Scientist: A loop phenylalanine stands out at this site on the probable chemoreceptor glutamine deamidase CheD, from unclassified Aenigmarchaeota.

The target sequence is: MNKIELKMGESVVVKEPSDIEFKGLGNSIIVCMFEDYSRIGAMGHIMIPTQSSAYKEAPFRHGSKAIQYMVDKIENLGGIRRRIQAKIIGGAVLFKRFPEAGSNGEKIIAFVKKRLAEKKISVAAADVGGDCGRSVKFDSETGKVTVKKSNGEVLEI

The starting minibinder, 89 residues long, is: MSEIIQLLFELINQPEGKEKGEFIIELIETENSENKLEIVADQILEFAADNPELAEKLKEVIEKLMKMDKDTALKILLDGFRKALEKKQ

A model of the two together, with the target as the first chain:
């Protein structure tokens, strides 16, 4: 099994069994995608919902680019779009004095959900919001996502 | 002013520090919401989360900035990140 550390603002798509991990997730969002027939997985780290017009091409940290890339690549590898299931993780508000800051995560989540619906991709699970940082591990062979929170809580979605 | 530039230097010297600094500048320049300063502040502290001493010092300075006019506070952060990135390169 390959081990991959997902970098800030990166999106990856894998066909071979891989453990993909992102550590130190706060108010930004991880999107995991799993096509269960071909066992193709994807994981992307999204930091803002859409591209500013100031850029010629959106970098992958923008939700519009990341979602398009992951879906297109899964299909290009032989995945079936209707079998893709997505999972959404993140959007914590780490500092209670800045309650409005959590609105960036909410904006990303809303954008991601809207874009996935337009592409007819269901969201199978979510672990969003709260006040704890997260580490996310995605198993591309099974589609399981393990979330470890800074308070010690561990859950599988 | 000198204190904040020093702390931003420490932030930029972390893993992926150049990318983190560039993202904060992008956020300041492109975010249009009324709570831009709060969003920027939260992102700075998120980037510092793995260094508790730095995060605590940054929190104190950010709290002082939050008492200022928002445009002035954002300009201080923008100029500070630009200066920190120049020295790293």
């Amino acid at each position: 099994m390959n081990k991959i550390e997902l970098k800030m603002g990166e999106s990856v798509v894998v066909k071979e069994p891989s453990d993909i991990e992102f550590k130190g997730l706060g108010n930004s969002i991880i999107v995991c995608m799993f096509e269960d027939y071909s066992r193709i997985g994807a994981m992307g780290h999204i930091m803002i919902p859409t591209q500013s017009s100031a850029y010629k091409e959106a970098p992958f940290r923008h939700g519009s680019k990341a979602i398009q890339y992951m879906v297109d690549k899964i299909e290009n590898l032989g995945g079936i779009r209707r079998r893709i299931q997505a999972k959404i993780i993140g959007g914590a508000v780490l500092f209670k004095r800045f309650p409005e800051a959590g609105s960036n995560g909410e904006k990303i989540i809303a954008f991601v959900k809207k874009r996935l619906a337009e592409k007819k991709i269901s969201v199978a699970a979510a672990d969003v919001g709260g006040d704890c940082g997260r580490s996310v591990k995605f198993d591309s062979e099974t589609g399981k996502v393990t979330v470890k929170k800074s308070n010690g809580e561990v859950l599988e979605i | 002013m000198s204190e904040i530039i020093q702390l931003l230097f420490e932030l930029i010297n972390q893993p992926e520090g150049k990318e983190k600094g560039e993202f904060i500048i992008e956020l300041i320049e492109t975010e249009n919401s009324e709570n831009k300063l709060e969003i920027v502040a939260d992102q700075i502290l998120e980037f510092a989360a793995d260094n508790p001493e730095l995060a605590e010092k940054l929190k104190e300075v950010i709290e002082k900035l939050m008492k200022m006019d928002k445009d002035t506070a954002l300009k201080i952060l923008l100029d500070g990140f630009r200066k920190a990135l120049e020295k790293k390169q």

Colleague: The structures and binding effects discussed here are inferred by computation, not measured.

Scientist: Take N35->D/D42->E. The binder's loop residue N35 touches target E100, and D42 in helix 3 hydrogen-bonds to target N27. Is it true that this mutant binds more poorly than the start?

Colleague: No, it is predicted to bind more strongly, and both replacements carry forward. The binder shifts, D35 forms a salt bridge with target K107, and E42 also reaches the target's N104 backbone. Added charge or added reach could be responsible.

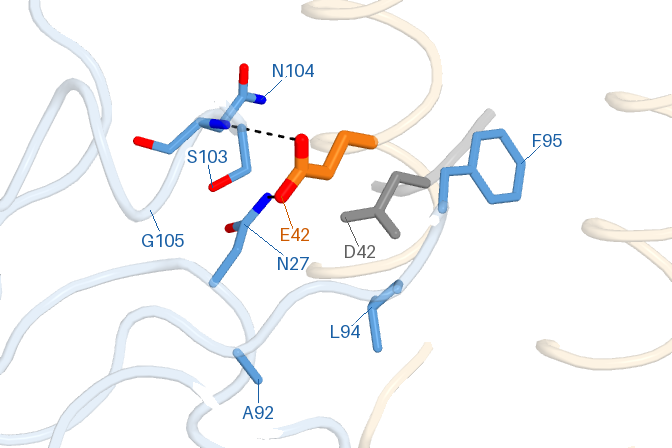
D42->E near target N27 and N104, with the old side chain gray, the new one orange and target residues blue. Here and below, any dashes link polar atoms that lie close in one sampled model; only those that persist from model to model count as bonds in the text.

Scientist: F23 in helix 2 rests against target M47, I48, T50 and F60, while D35 pairs with target K107. Does F23->K/D35->S hold on more tightly?

Colleague: Seemingly not; its predicted grip loosens greatly. The binder moves, K23 only grazes target M47, and S35 has no lasting contact. Lost hydrophobic packing and charge pairing may both contribute.

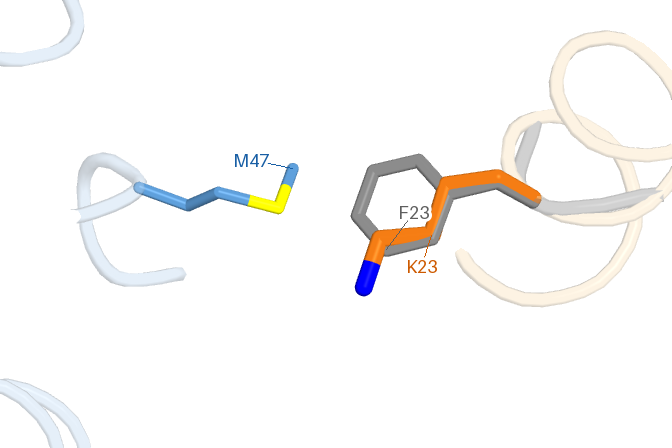
F23->K beside target M47, with the old binder laid onto the new pose.

Scientist: Q43 in helix 3 brushes target N27, I48 and N104, and A55 in helix 4 has no steady partner. Does Q43->K/A55->L weaken the interaction?

Colleague: No, the modelled interaction tightens greatly, making this the best design so far. In a shifted pose, K43 hydrogen-bonds to target N27, S28 and the M47 backbone. Lysine's long reach plausibly suits this polar patch, though L55, still off the interface, might help the fold.

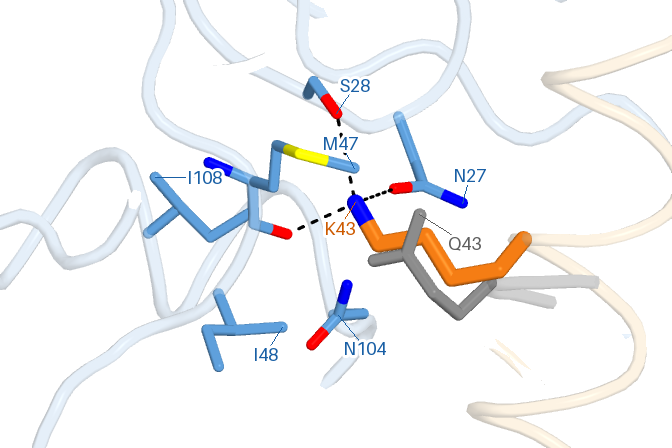
Q43->K among target N27, S28 and M47.

Scientist: In helix 2, E26 lies against target Y55, and T30 skims target S53 and A54. What happens to binding with E26->R/T30->P?

Colleague: It is predicted to go down. R26 only brushes target P59 and F60, and P30 makes no lasting contact. Proline may also disturb the helix.

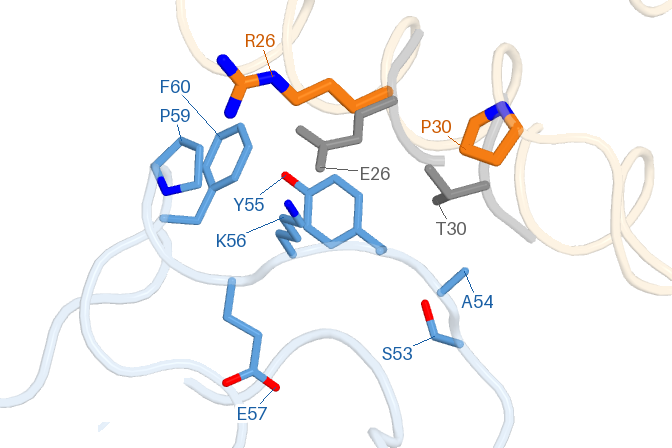
E26->R/T30->P near target A54, Y55, P59 and F60.

Scientist: F23 now touches target M47 and Y55, while E63 in helix 4 touches target F95 and salt-bridges to R97. If F23->K/E63->Q were the only difference, would binding remain the same?

Colleague: No, predicted binding would decrease sharply. K23 lies against target M8 instead, and Q63 keeps only target F95. Again, an aromatic contact and a salt bridge disappear together, so either could matter.

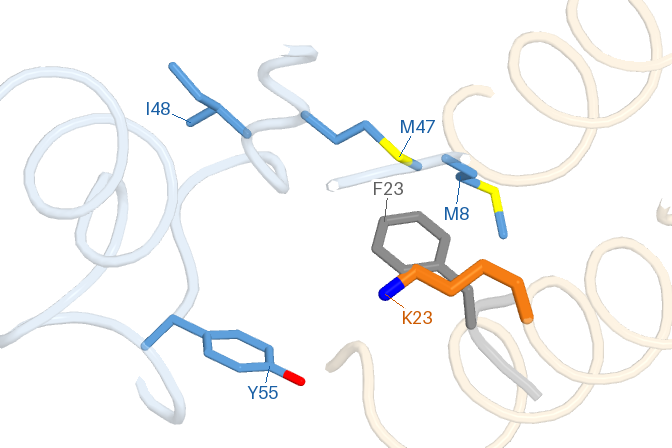
F23->K among target M8, M47 and Y55.

Scientist: E38 in helix 3 leans on target F98, and K64 in helix 4 is off the interface. If we introduce E38->A/K64->E, should we expect improvement?

Colleague: Yes, improvement is expected, and this becomes the best design so far. A38 touches both F98 and E100 of the target. Removing a carboxylate near E100 may ease repulsion, although E64, still without a partner, could contribute indirectly.

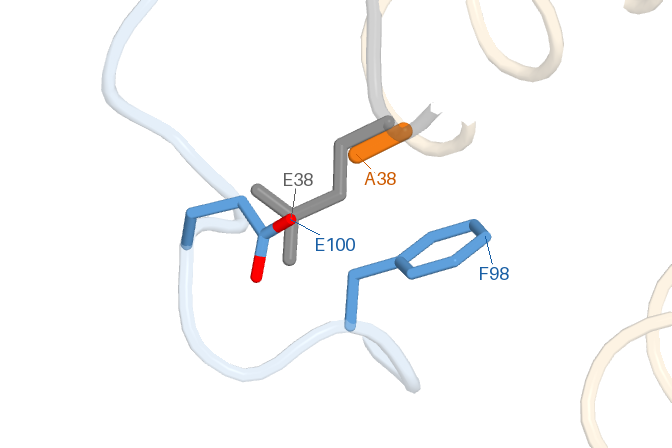
E38->A beside target F98 and E100.

Scientist: A38 has those contacts, and K59 in helix 4 touches target F95 and hydrogen-bonds to the L94 backbone. Is it true that A38->E/K59->E binds more poorly?

Colleague: Yes, far more poorly in the prediction. E38 loses target E100, and E59 bonds to the target's K96 backbone instead. Extra negative charge may suit this loop badly.

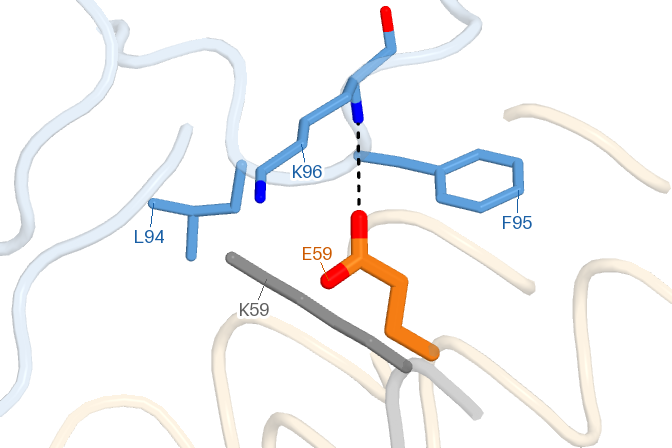
K59->E near target L94, F95 and K96.

Scientist: In helix 3, L37 meets target F98, and L45 meets target L94 and F95. Does L37->W/L45->Y hold on more tightly?

Colleague: Seemingly not; its computed grip is much looser. Both rings keep the same partners, so their contacts explain little. Their bulk may displace binder E42, which loses its bond to the target's L94 backbone.

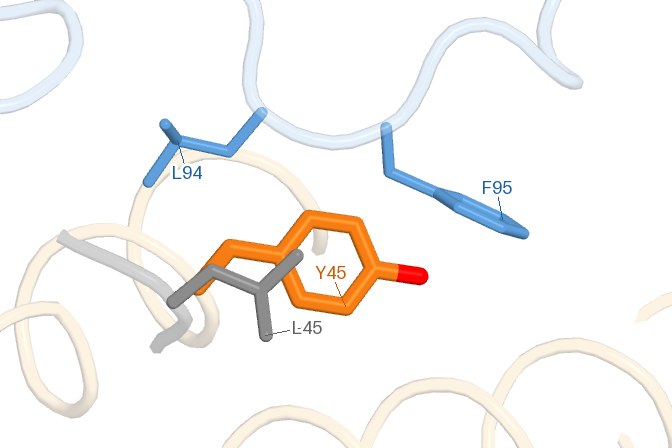
L45->Y against target L94 and F95.

Scientist: Near L45 in helix 3, F47 sits against target M8 and M47. Does L45->Y/F47->V weaken the interaction?

Colleague: Yes, it greatly weakens the modelled interaction. Y45 retains only target F95, and V47 scarcely reaches target M8. Valine is probably too short for the methionines, and tyrosine may add to the harm.

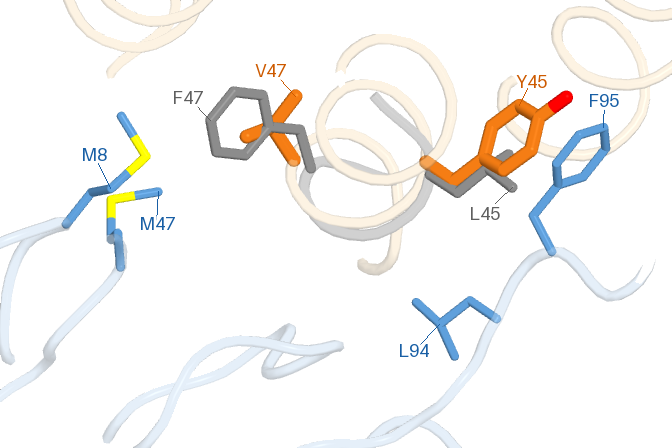
L45->Y/F47->V with target M8, M47, L94 and F95.

Scientist: In helix 2, K20 touches target M8, and L27 touches target Y55. What happens with K20->F/L27->V?

Colleague: Predicted binding falls steeply. F20 still meets target M8, but V27 loses target Y55 and merely skims I48. Shortening the leucine may loosen packing, though the new ring could also hurt.

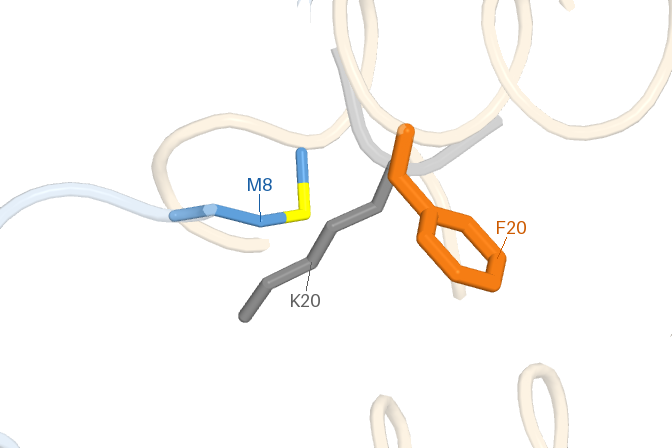
K20->F beside target M8.

Scientist: A38 meets target F98 and E100, and M66 in helix 4 spans target F95, R97 and F98. With only A38->E/M66->L changed, would binding stay the same?

Colleague: No, it is expected to decrease. E38 loses target E100, and L66 loses target R97. Repulsion may return at 38, and branched leucine may fit less well than flexible methionine.

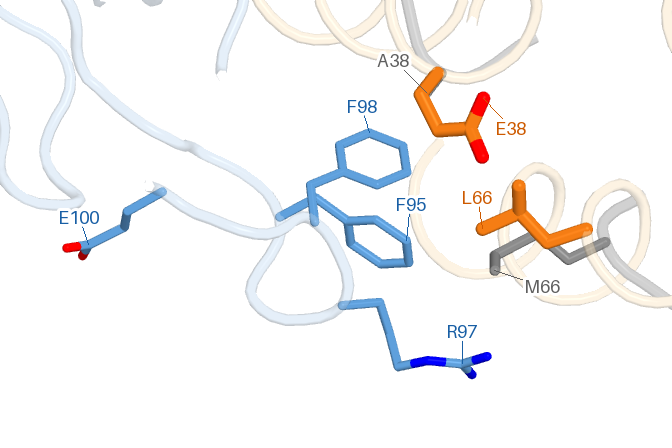
A38->E/M66->L with target F95, R97, F98 and E100.

Scientist: L37 touches target F98, and E46 in helix 3 hydrogen-bonds to the target backbone at G26, N27 and S28. Should we expect L37->V/E46->M to improve the binder?

Colleague: No, expect a large decline. The predicted placement is too uncertain to read contacts from. Methionine cannot reproduce a carboxylate's hydrogen bonds, which probably matters, though valine's share is unknown.

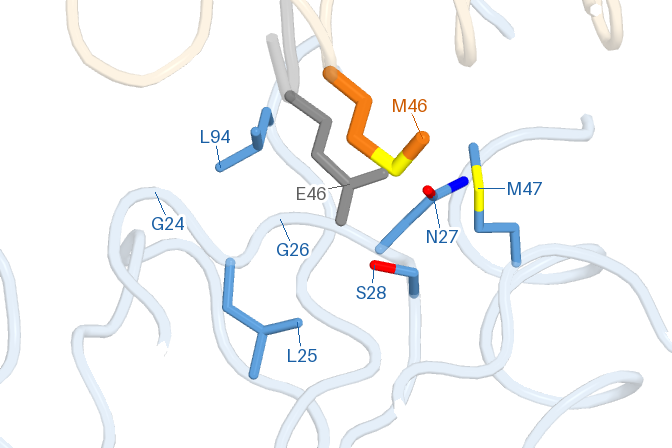
E46->M near target G26, N27 and S28.

Scientist: A38 sits by target F98 and E100, and K43 bonds to target N27 and the M47 backbone. Is it true that A38->L/K43->V binds more poorly?

Colleague: Yes, predicted binding is much poorer. L38 touches target F98 and P99, while V43 only grazes target N27 and N104. Losing lysine's hydrogen bonds is a likely cost, and leucine may crowd the loop.

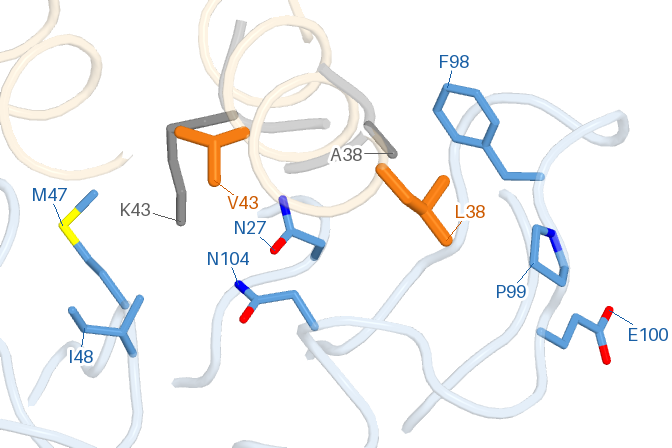
A38->L/K43->V with target N27, F98, P99 and N104.

Scientist: F23 rests on target M47 and Y55, and M66 on target F95, R97 and F98. Does F23->R/M66->I hold on more tightly?

Colleague: Seemingly not; its modelled grip loosens greatly. I66 keeps its partners, but binder R23 and L27 both lose target Y55. As with lysine, a charge at 23 seems ill suited to this hydrophobic patch.

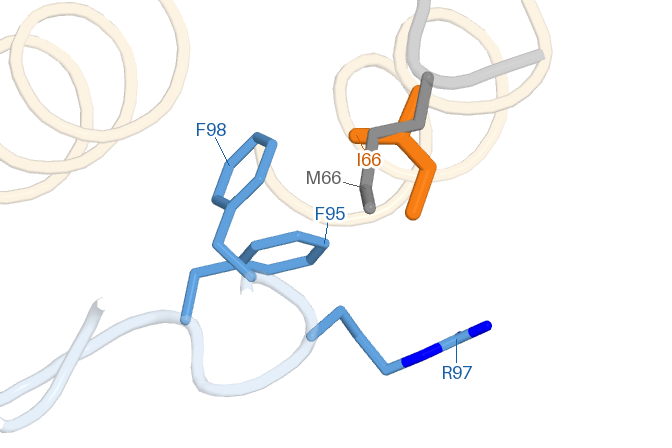
M66->I against target F95, R97 and F98.

Scientist: E46 bonds to the target's G26 to S28 loop, and K59 to its L94 backbone. Does E46->Q/K59->M weaken the interaction?

Colleague: Yes, severely in the prediction, and no reliable binding arrangement emerges. Glutamine keeps glutamate's shape, so the loop's backbone amides may need the negative charge. However, M59 also gives up a hydrogen-bonding amine.

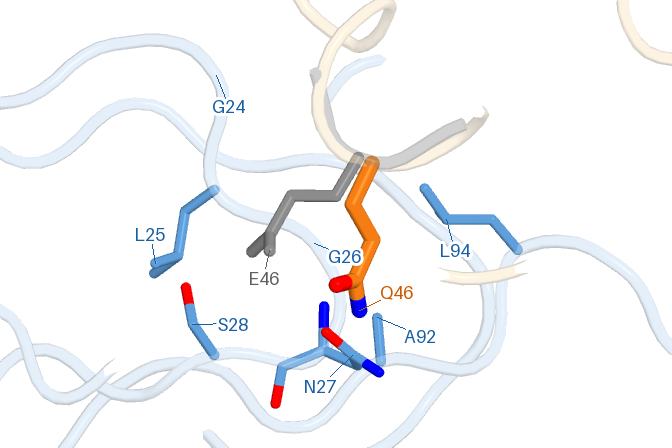
E46->Q near target G26, N27 and S28, with the mutant laid onto the earlier design's pose.

Scientist: The binder's loop residue E16 touches target K7 and M8, bonding to the latter's backbone, and I62 in helix 4 meets target F95 and F98. What happens with E16->Q/I62->L?

Colleague: Computed binding goes down. Q16 keeps the hydrogen bond but stops packing against target M8, and L62 loses target F98. Even these similar side chains may fit less closely.

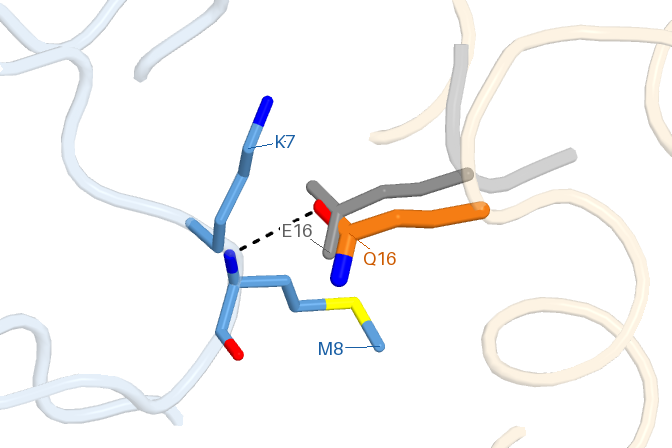
E16->Q beside target K7 and M8.

Scientist: E16 holds target K7 and M8, and K59 holds target L94 and F95. If E16->D/K59->N were the only difference, would binding remain the same?

Colleague: No, predicted binding would drop sharply. N59 bonds to the target backbone at L94 and K96, but D16 has no lasting contact. Aspartate may be too short, and losing lysine's charge could matter too.

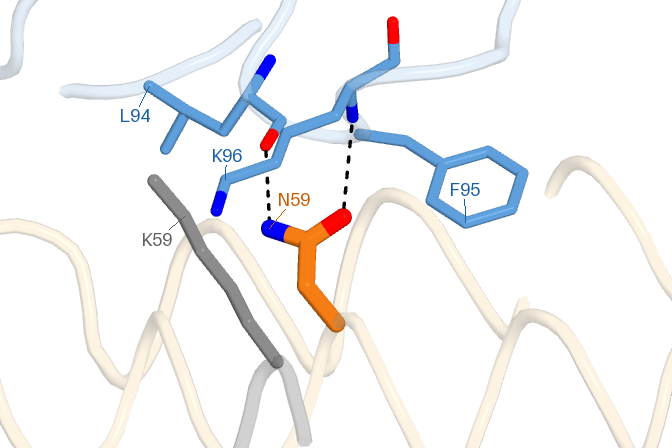
K59->N near target L94, F95 and K96.

Scientist: Which design comes out best overall?

Colleague: The one carrying N35->D/E38->A/D42->E/Q43->K/A55->L/K64->E, which is predicted to bind far better than the start, with a confidently modelled interface.

Its sequence is: MSEIIQLLFELINQPEGKEKGEFIIELIETENSEDKLAIVAEKILEFAADNPELLEKLKEVIEELMKMDKDTALKILLDGFRKALEKKQ

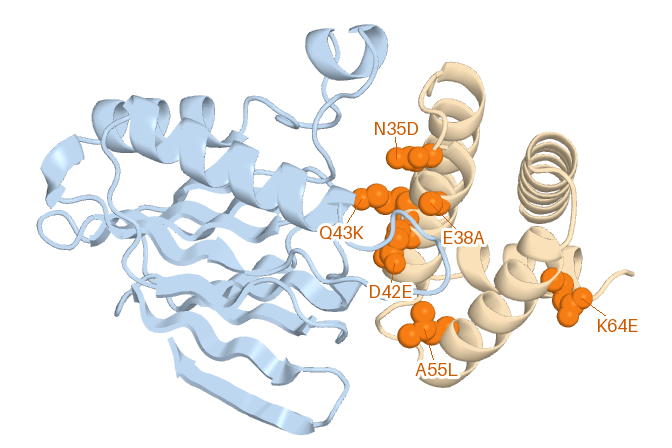
The final complex, with the target pale blue, the binder pale orange and side chains that differ from the start as orange spheres.

Scientist: What does this target want from a binder?

Colleague: The predictions favor a polar center flanked by hydrophobic packing, though paired replacements leave each residue's share uncertain. At the center, they favor long charged side chains: binder E46 for the target's G26 to S28 backbone, K43 for its N27 and the M47 backbone, and E42 and K59 for its backbone around L94.

On one flank, target F95 and F98 are best surrounded by binder L37, L45, I62 and M66, with a small alanine at 38 near target E100. On the other, target M8, M47 and Y55 suit binder F23, L27 and F47, with E16 long enough to reach the M8 backbone.

The predictions argue against positive charge at binder position 23, a neutral residue at 46, large rings at 37 and 45, shorter side chains at 16, 27, 43 and 47, and proline in helix 2.